# Reshaping a minibinder for acetylglutamate kinase

The starting design is a helical minibinder of 90 residues, set against acetylglutamate kinase from Deinococcales, an enzyme of arginine biosynthesis. All the structures and outcomes described here are computed predictions, and none has been measured in an experiment.

Target sequence: MIVKYGGNAMKNPQLRRTVARELAELRTDTELVVVHGGGPFIERELDLRGLKSEFIRGLRVTTPEAMQVVEMALGKVNKELSRDIGQAVGLMGHDCQLIVAEALGGELGRVGRVVGINADLLRTLLGVQLTPVVGCVGLDRQGEALNINADTVAGAVAGALGQGVIFLTDVEGVYRAFPDPASLAPELSRQDAEEGIEAGWISGGMVPKVRAALDALERGATFATIASGMQAGVVRRAAAGQSGTRVVP

Starting binder: SIFAGFSPEEMKRLIDALFMMSFEEIDELADKYAAELKAEGFKDIDELKAELEKAFERYKNSDDFDDDPDEEFAARVALAKLLWYIAKKL

Structure prediction before any mutation:
Amino acid sequence: MIVKYGGNAMKNPQLRRTVARELAELRTDTELVVVHGGGPFIERELDLRGLKSEFIRGLRVTTPEAMQVVEMALGKVNKELSRDIGQAVGLMGHDCQLIVAEALGGELGRVGRVVGINADLLRTLLGVQLTPVVGCVGLDRQGEALNINADTVAGAVAGALGQGVIFLTDVEGVYRAFPDPASLAPELSRQDAEEGIEAGWISGGMVPKVRAALDALERGATFATIASGMQAGVVRRAAAGQSGTRVVP
Amino acid sequence: SIFAGFSPEEMKRLIDALFMMSFEEIDELADKYAAELKAEGFKDIDELKAELEKAFERYKNSDDFDDDPDEEFAARVALAKLLWYIAKKL
Repeated sequence: MIVKYGGNAMKNPQLRRTVARELAELRTDTELVVVHGGGPFIERELDLRGLKSEFIRGLRVTTPEAMQVVEMALGKVNKELSRDIGQAVGLMGHDCQLIVAEALGGELGRVGRVVGINADLLRTLLGVQLTPVVGCVGLDRQGEALNINADTVAGAVAGALGQGVIFLTDVEGVYRAFPDPASLAPELSRQDAEEGIEAGWISGGMVPKVRAALDALERGATFATIASGMQAGVVRRAAAGQSGTRVVP
Repeated sequence: SIFAGFSPEEMKRLIDALFMMSFEEIDELADKYAAELKAEGFKDIDELKAELEKAFERYKNSDDFDDDPDEEFAARVALAKLLWYIAKKL
């Protein structure tokens, strides 16, 4: 099972420790690969260096200088999260070509898309009872670093392993009538999700989250769940299909 | 009303607190806000929504706000939940 952990849930140190403990507990039930973001930490480090953040289509414009900051910030988050989960090893695309990437080009700079995942590395680590913790930096064909959207990496890993993915986010799932709790959808087919976006009841900032789930399914993930990373006890329930919105083929 | 005078720091503290709350805890917090609003004679949910939006825009334009679309989305979700529960009690 793939769990993507990121967003504002990473800002709170106590919540980070809670999520790490829940991830360690989930590993007793199933194989686990953790994929993480680092947006708040990247933003802090850029600010300290007087580098402005700019976002285009939800992606951070990444100059060569900013890419060095991204690598350093994600490297630190990667090692801290691996330490906190325990029986884990921190990796990024540098490690045995774990994430092969290609620049998106244009005004985005050092931002890429996933071209390949080293699934054999991940299976080897899982086979010896280690949890891979993956930071979202890929390498292009020249060995140069690219900043990659963590949701895209999580979907690509799930596809490469033929497993499910859980996206831990700032919202409990997909609402049919936001914010009414009774309107949370426990499950959506791929077709339901696509129709929801087209019809407009999936709208605003929820659209990119649902599109990440659909992309994961297209890449070969067996399911893609959108669940809250902001509440205790969600990780194991989401893995069991008892929390969040599960998007299925 | 309550939100008309919120500083960017007060708004940030509210949003951060809401991120750590269950639905039941947000509902309990909404009881307190609703009681204060009733004590003031305040009944207009659309005016309350407008005040909250103005307070959020002051926070969004402050040094305390990261210019990240995902952070903005998360904050708007949290405030919308609080407003939903307050509205049910007025």

The binder's fourth helix lies across several target loops. Its Pro69 meets target Phe55, its Phe73 sits among target Val171, Gly205, Met206 and Lys209, and its Val77 and Ala80 rest on target Phe178. Further along, binder Lys81 forms a salt bridge with target Glu172, and binder Trp84 covers target Pro179 and Asp180. From the first two helices, binder Phe19, Met20 and Phe23 add further contacts.

## 1. Aspartate 67 to lysine

Binder Asp67 sits in a loop and only grazes target Phe55. Reversing its charge is predicted to leave the binder holding the target about as tightly. Lys67 is just as peripheral, which may explain the tolerance, and the starting design stays.

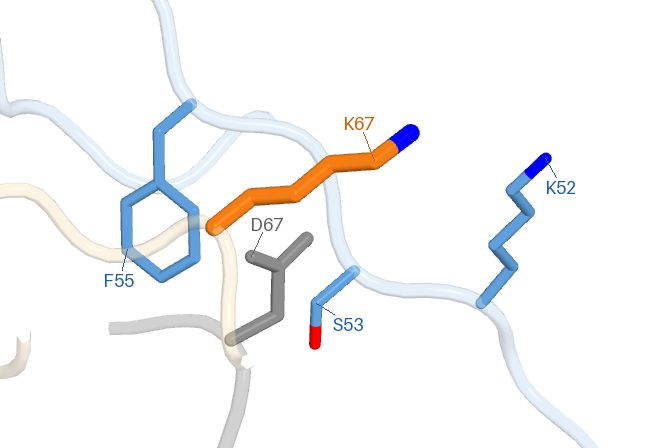
Aspartate 67 to lysine near target Lys52, Ser53 and Phe55, with the old side chain gray, the new one orange and target residues blue. Dashes in these pictures mark polar contacts in a single prediction; the discussion ignores those that don't recur across predictions.

## 2. Alanine 80 to glycine and tryptophan 84 to tyrosine

On the fourth helix, binder Ala80 touches target Phe178, and binder Trp84 touches target Pro179 and Asp180. In this variant, predicted recognition of the target is better, making it the best design so far.

Gly80 only brushes target Phe178 and Pro179, while Tyr84 lies against target Pro179 and Pro181. Binder Val77 also reaches target Val171. Aromatic rings pair well with prolines, and smaller side chains may let the helix settle, but neither substitution can be credited alone. Both carry forward.

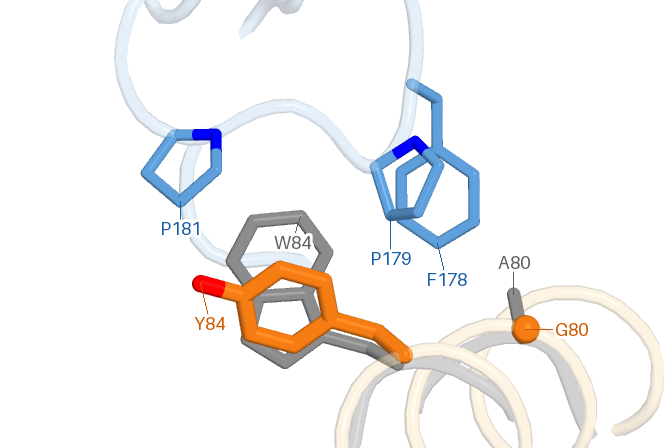
Alanine 80 to glycine and tryptophan 84 to tyrosine by target Phe178, Pro179 and Pro181, with the old binder laid onto the new pose.

## 3. Methionine 20 to isoleucine

Binder Met20, in the first helix, now leans on target Lys11 and makes a backbone hydrogen bond to target Asn12. The prediction for isoleucine is a neutral change. Ile20 preserves both contacts, suggesting that either hydrophobic side chain serves. Methionine stays.

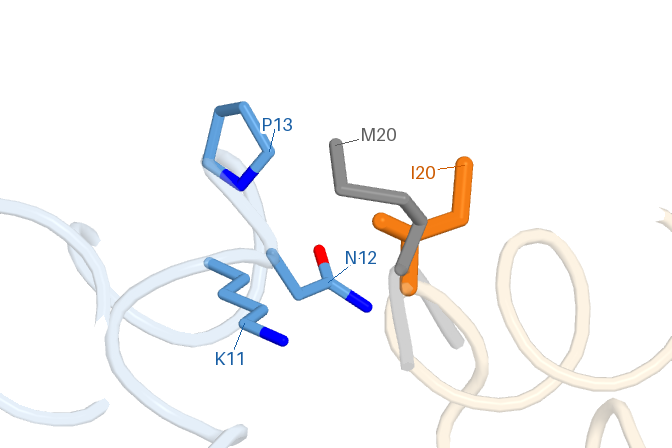
Methionine 20 to isoleucine beside target Lys11, Asn12 and Pro13.

## 4. Phenylalanine 73 to glutamine

Binder Phe73 nestles among target Val171, Gly205, Met206 and Lys209. Glutamine is expected to leave the binder gripping far less tightly. No reliable bound arrangement emerges, probably because a flexible polar amide cannot replace a broad nonpolar ring.

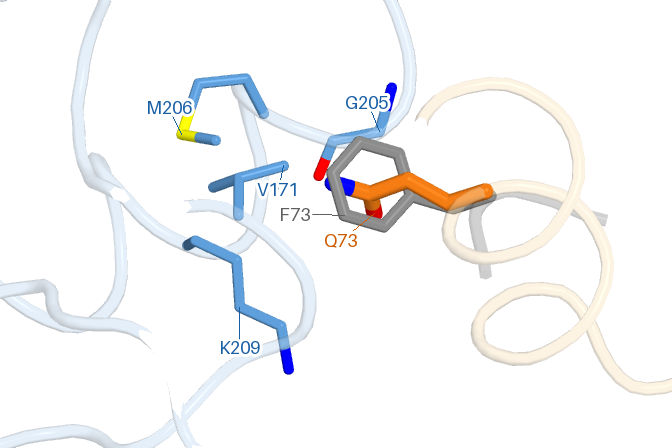
Phenylalanine 73 to glutamine among target Val171, Gly205, Met206 and Lys209.

## 5. Phenylalanine 23 to threonine

Binder Phe23, in the second helix, contacts target Glu172, Met230 and Gln231, and shares a backbone hydrogen bond with that methionine. In the threonine variant, modelled recognition is poorer. Thr23 merely skims target Gln231, and binder Met20 loses its contacts with target Lys11 and Asn12. Threonine seems too short to span this surface.

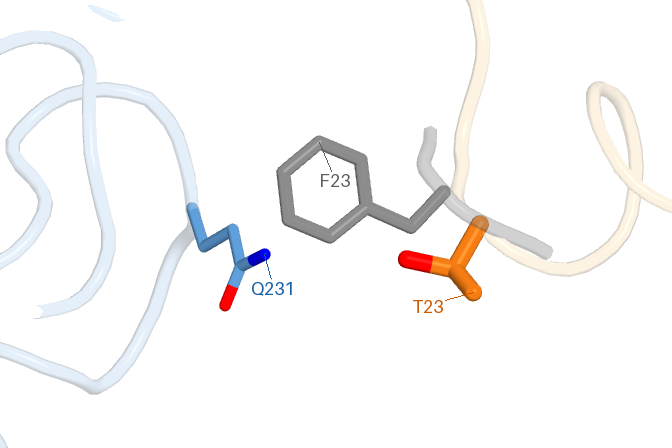
Phenylalanine 23 to threonine near target Gln231, with the old binder laid onto the new pose.

## 6. Phenylalanine 73 to methionine

This candidate puts a flexible hydrophobic chain where binder Phe73 meets target Val171, Gly205, Met206 and Lys209. The computed verdict is a large setback. Of those partners, Met73 keeps only Gly205, and the binder shifts. The site appears to need the ring's shape as well as its nonpolar character.

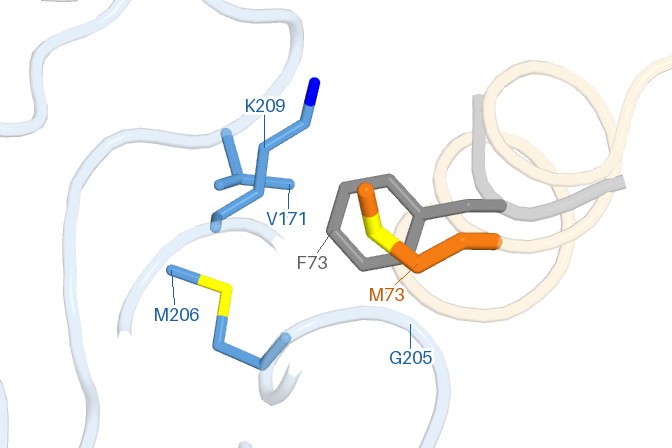
Phenylalanine 73 to methionine among target Val171, Gly205, Met206 and Lys209.

## 7. Glutamate 25 to arginine

Binder Glu25, in the second helix, hydrogen-bonds to target Asn12. With arginine, predicted binding is about as tight. Arg25 finds no lasting partner, so the original bond probably contributes little. The substitution is not kept.

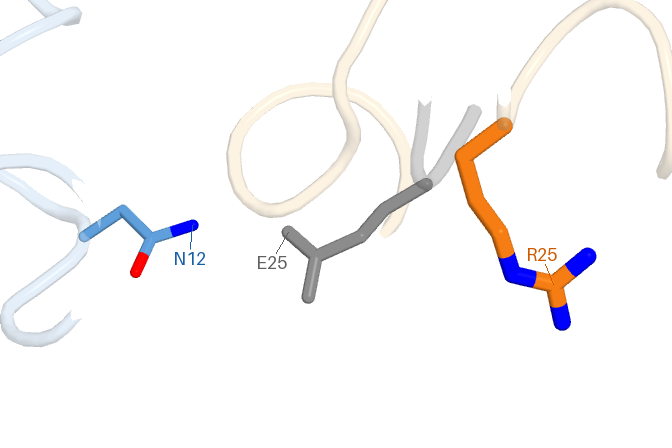
Glutamate 25 to arginine near target Asn12.

## 8. Alanine 74 to leucine and arginine 76 to methionine

In the fourth helix, binder Ala74 sits against target Asn8 and Asp170, while binder Arg76 just reaches target Phe178. In this variant, predicted recognition is far poorer.

Leu74 touches target Asp170, Met76 has no stable contact, and the binder moves. A bulky nonpolar group beside a carboxylate could be the trouble, although the two substitutions' effects cannot be separated.

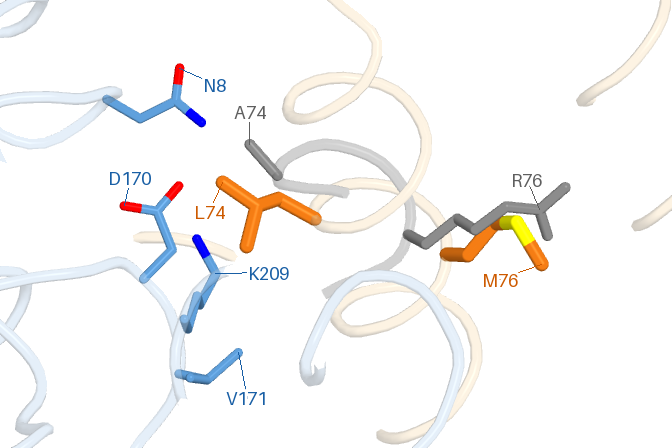
Alanine 74 to leucine and arginine 76 to methionine, with target Asn8, Asp170, Val171 and Lys209.

## 9. Phenylalanine 73 to leucine and tyrosine 84 to histidine

Binder Phe73 occupies the patch around target Val171 and Met206, and binder Tyr84 rests on target Pro179 and Pro181. Replacing both is predicted to be a major setback, and the binder can no longer be placed with confidence. Earlier candidates make the loss of Phe73 a likely cause, but His84 may contribute.

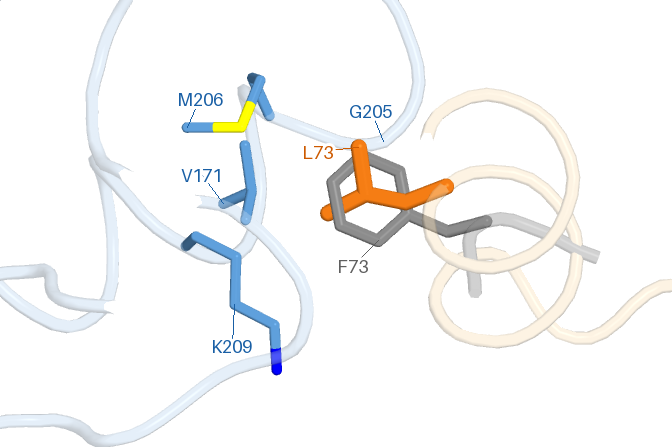
Phenylalanine 73 to leucine among target Val171, Gly205, Met206 and Lys209.

## 10. Aspartate 67 to glutamate

Binder Asp67, lightly touching target Phe55, is lengthened with its charge preserved. The binder is expected to hold on about as tightly. Glu67 makes the same glancing contact, again suggesting a permissive loop position. Aspartate stays.

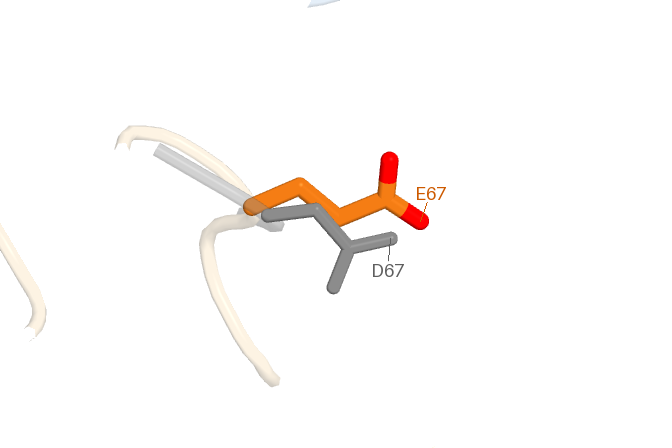
Aspartate 67 to glutamate, with no target residue close enough to draw.

## 11. Proline 69 to aspartate

Binder Pro69 lies against target Phe55 at the start of the fourth helix. In the aspartate variant, computed recognition is poorer. Asp69 loses that contact and only grazes target Gly58 as the binder shifts. A carboxylate is probably a worse partner for an aromatic face than proline's ring.

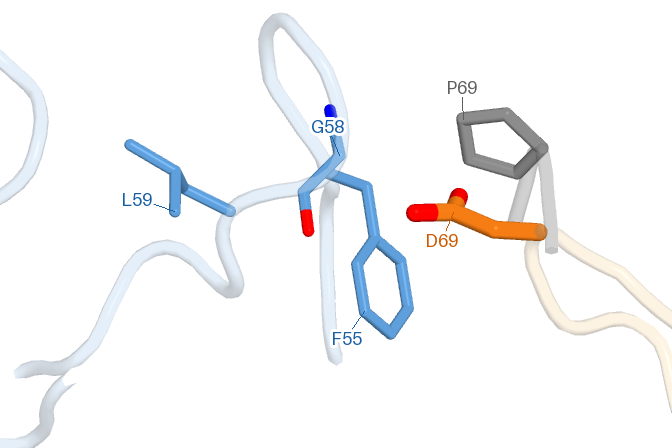
Proline 69 to aspartate near target Phe55, Gly58 and Leu59.

## 12. Methionine 21 to threonine

Binder Met21, in a loop, makes faint contact with target Asn12 and Met230. Threonine amounts to a neutral change in the prediction and is not kept. It brushes the same two residues, so little seems to depend on this side chain.

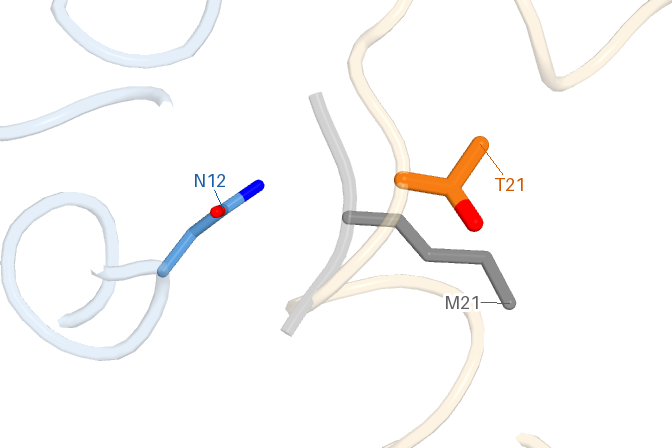
Methionine 21 to threonine near target Asn12.

## 13. Phenylalanine 19 to alanine

Binder Phe19, in the first helix, presses against target Asn8 and Lys11. Alanine is predicted to make binding tighter, and it joins Gly80 and Tyr84 in the best design so far.

The binder repositions, and the Ala19 backbone hydrogen-bonds to target Gln231. Binder Met20 trades its earlier contacts for packing against target Asn12 and Leu15, while binder Phe23 gains target Pro181 but loses its backbone bond. Removing the ring may let this region find a better overall fit.

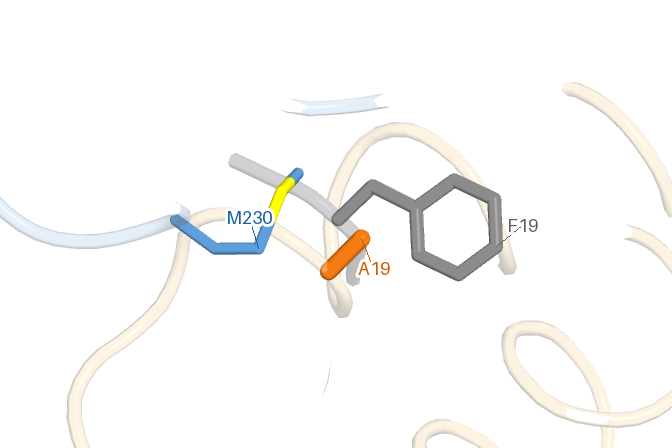
Phenylalanine 19 to alanine near target Met230, with the old binder laid onto the new pose.

## 14. Aspartate 66 to glutamate

Binder Asp66 sits in a loop near target Glu43, another negative charge. In the glutamate variant, predicted recognition is essentially unchanged, so aspartate stays. Glu66 forms a salt bridge with target Lys11, and the contacts do not explain why this brings no gain.

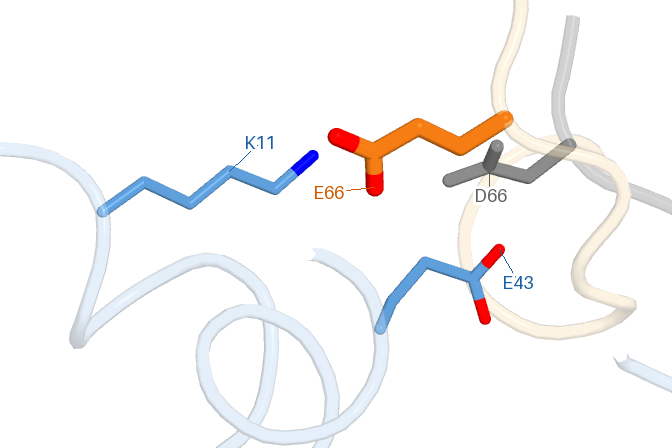
Aspartate 66 to glutamate with target Lys11 and Glu43.

## 15. Tyrosine 84 to arginine

Binder Tyr84 now covers target Pro179 and Asp180. The modelled result for arginine is a large setback, with no dependable placement on the target. Despite the nearby aspartate, a positive charge apparently cannot make up for a ring against this proline-rich loop.

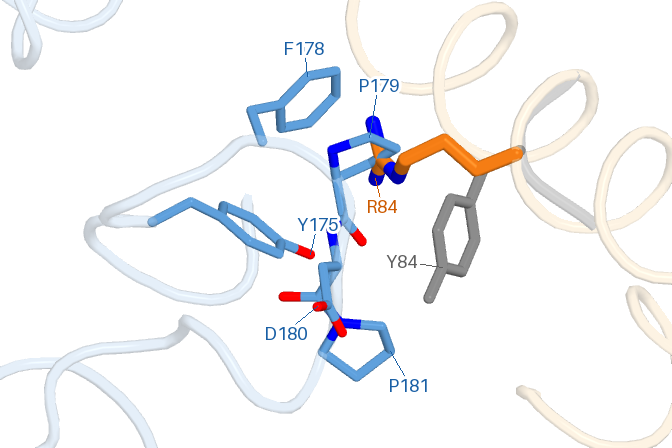
Tyrosine 84 to arginine by target Tyr175, Phe178, Pro179, Asp180 and Pro181, with the variant laid onto the earlier pose.

## 16. Alanine 74 to histidine

Binder Ala74 touches target Asp170 in the current pose. Histidine is expected to tighten binding, and it is added to the best design so far.

His74 contacts target Asn8, Asp170 and Met230 and hydrogen-bonds to the aspartate. Binder Asp66 also gains a salt bridge with target Lys11, though two like-charge pairs appear nearby. Histidine probably suits the site because it fills space while offering a polar partner, which the leucine of candidate 8 cannot do.

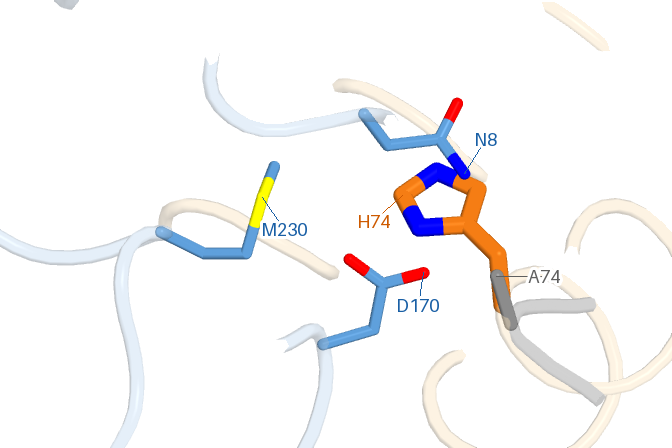
Alanine 74 to histidine among target Asn8, Asp170 and Met230.

## 17. Aspartate 70 to leucine

Binder Asp70, early in the fourth helix, forms a salt bridge with target Lys209. In the leucine variant, predicted recognition is far poorer, and no convincing pose is found. Losing the charge pair is the likely reason, though aspartate may also stabilize the helix's first turn.

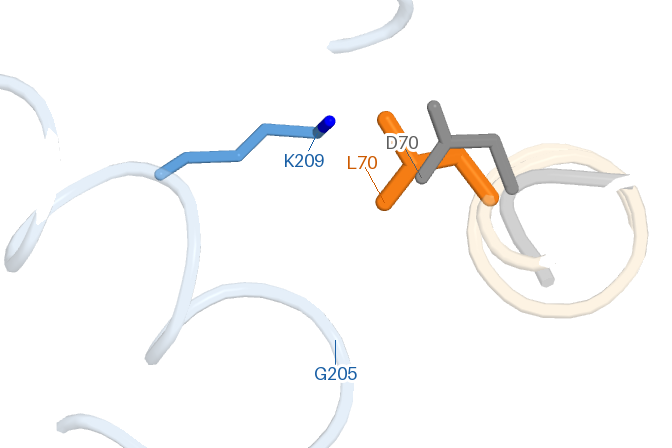
Aspartate 70 to leucine near target Gly205 and Lys209, with the variant laid onto the earlier pose.

## What this target wants from a binder

The overall best is candidate 16, which combines phenylalanine 19 to alanine, alanine 74 to histidine, alanine 80 to glycine and tryptophan 84 to tyrosine. It is predicted to be far better than the start, with a confidently modelled interface.

Final binder: SIFAGFSPEEMKRLIDALAMMSFEEIDELADKYAAELKAEGFKDIDELKAELEKAFERYKNSDDFDDDPDEEFHARVALGKLLYYIAKKL

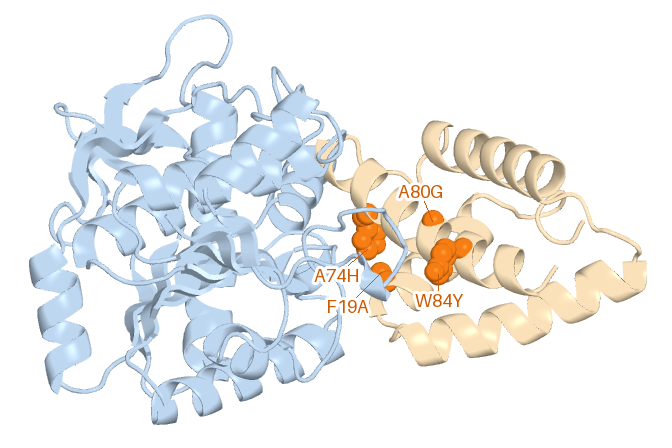
The final complex, with the target pale blue, the binder pale orange and side chains that differ from the start as orange spheres.

The predictions favor an interface built on the binder's fourth helix. It wants phenylalanine at 73 for the patch around target Val171 and Met206, proline at 69 against target Phe55, aspartate at 70 for target Lys209, and a hydrogen-bonding histidine at 74 for target Asp170. Tyrosine at 84, introduced together with glycine at 80, suits the target loop from Pro179 to Pro181. Binder Val77 and Lys81 add packing and a salt bridge, though neither is varied here.

Away from that helix, the predictions favor a large ring at binder position 23 and a small residue at 19. Binder positions 20, 21, 25, 66 and 67 accept the substitutions tried without benefit. The changes to avoid are removing the binder's rings at 23, 69, 73 or 84, replacing its charge at 70 with a hydrophobic group and, less certainly, placing purely nonpolar bulk against target Asp170.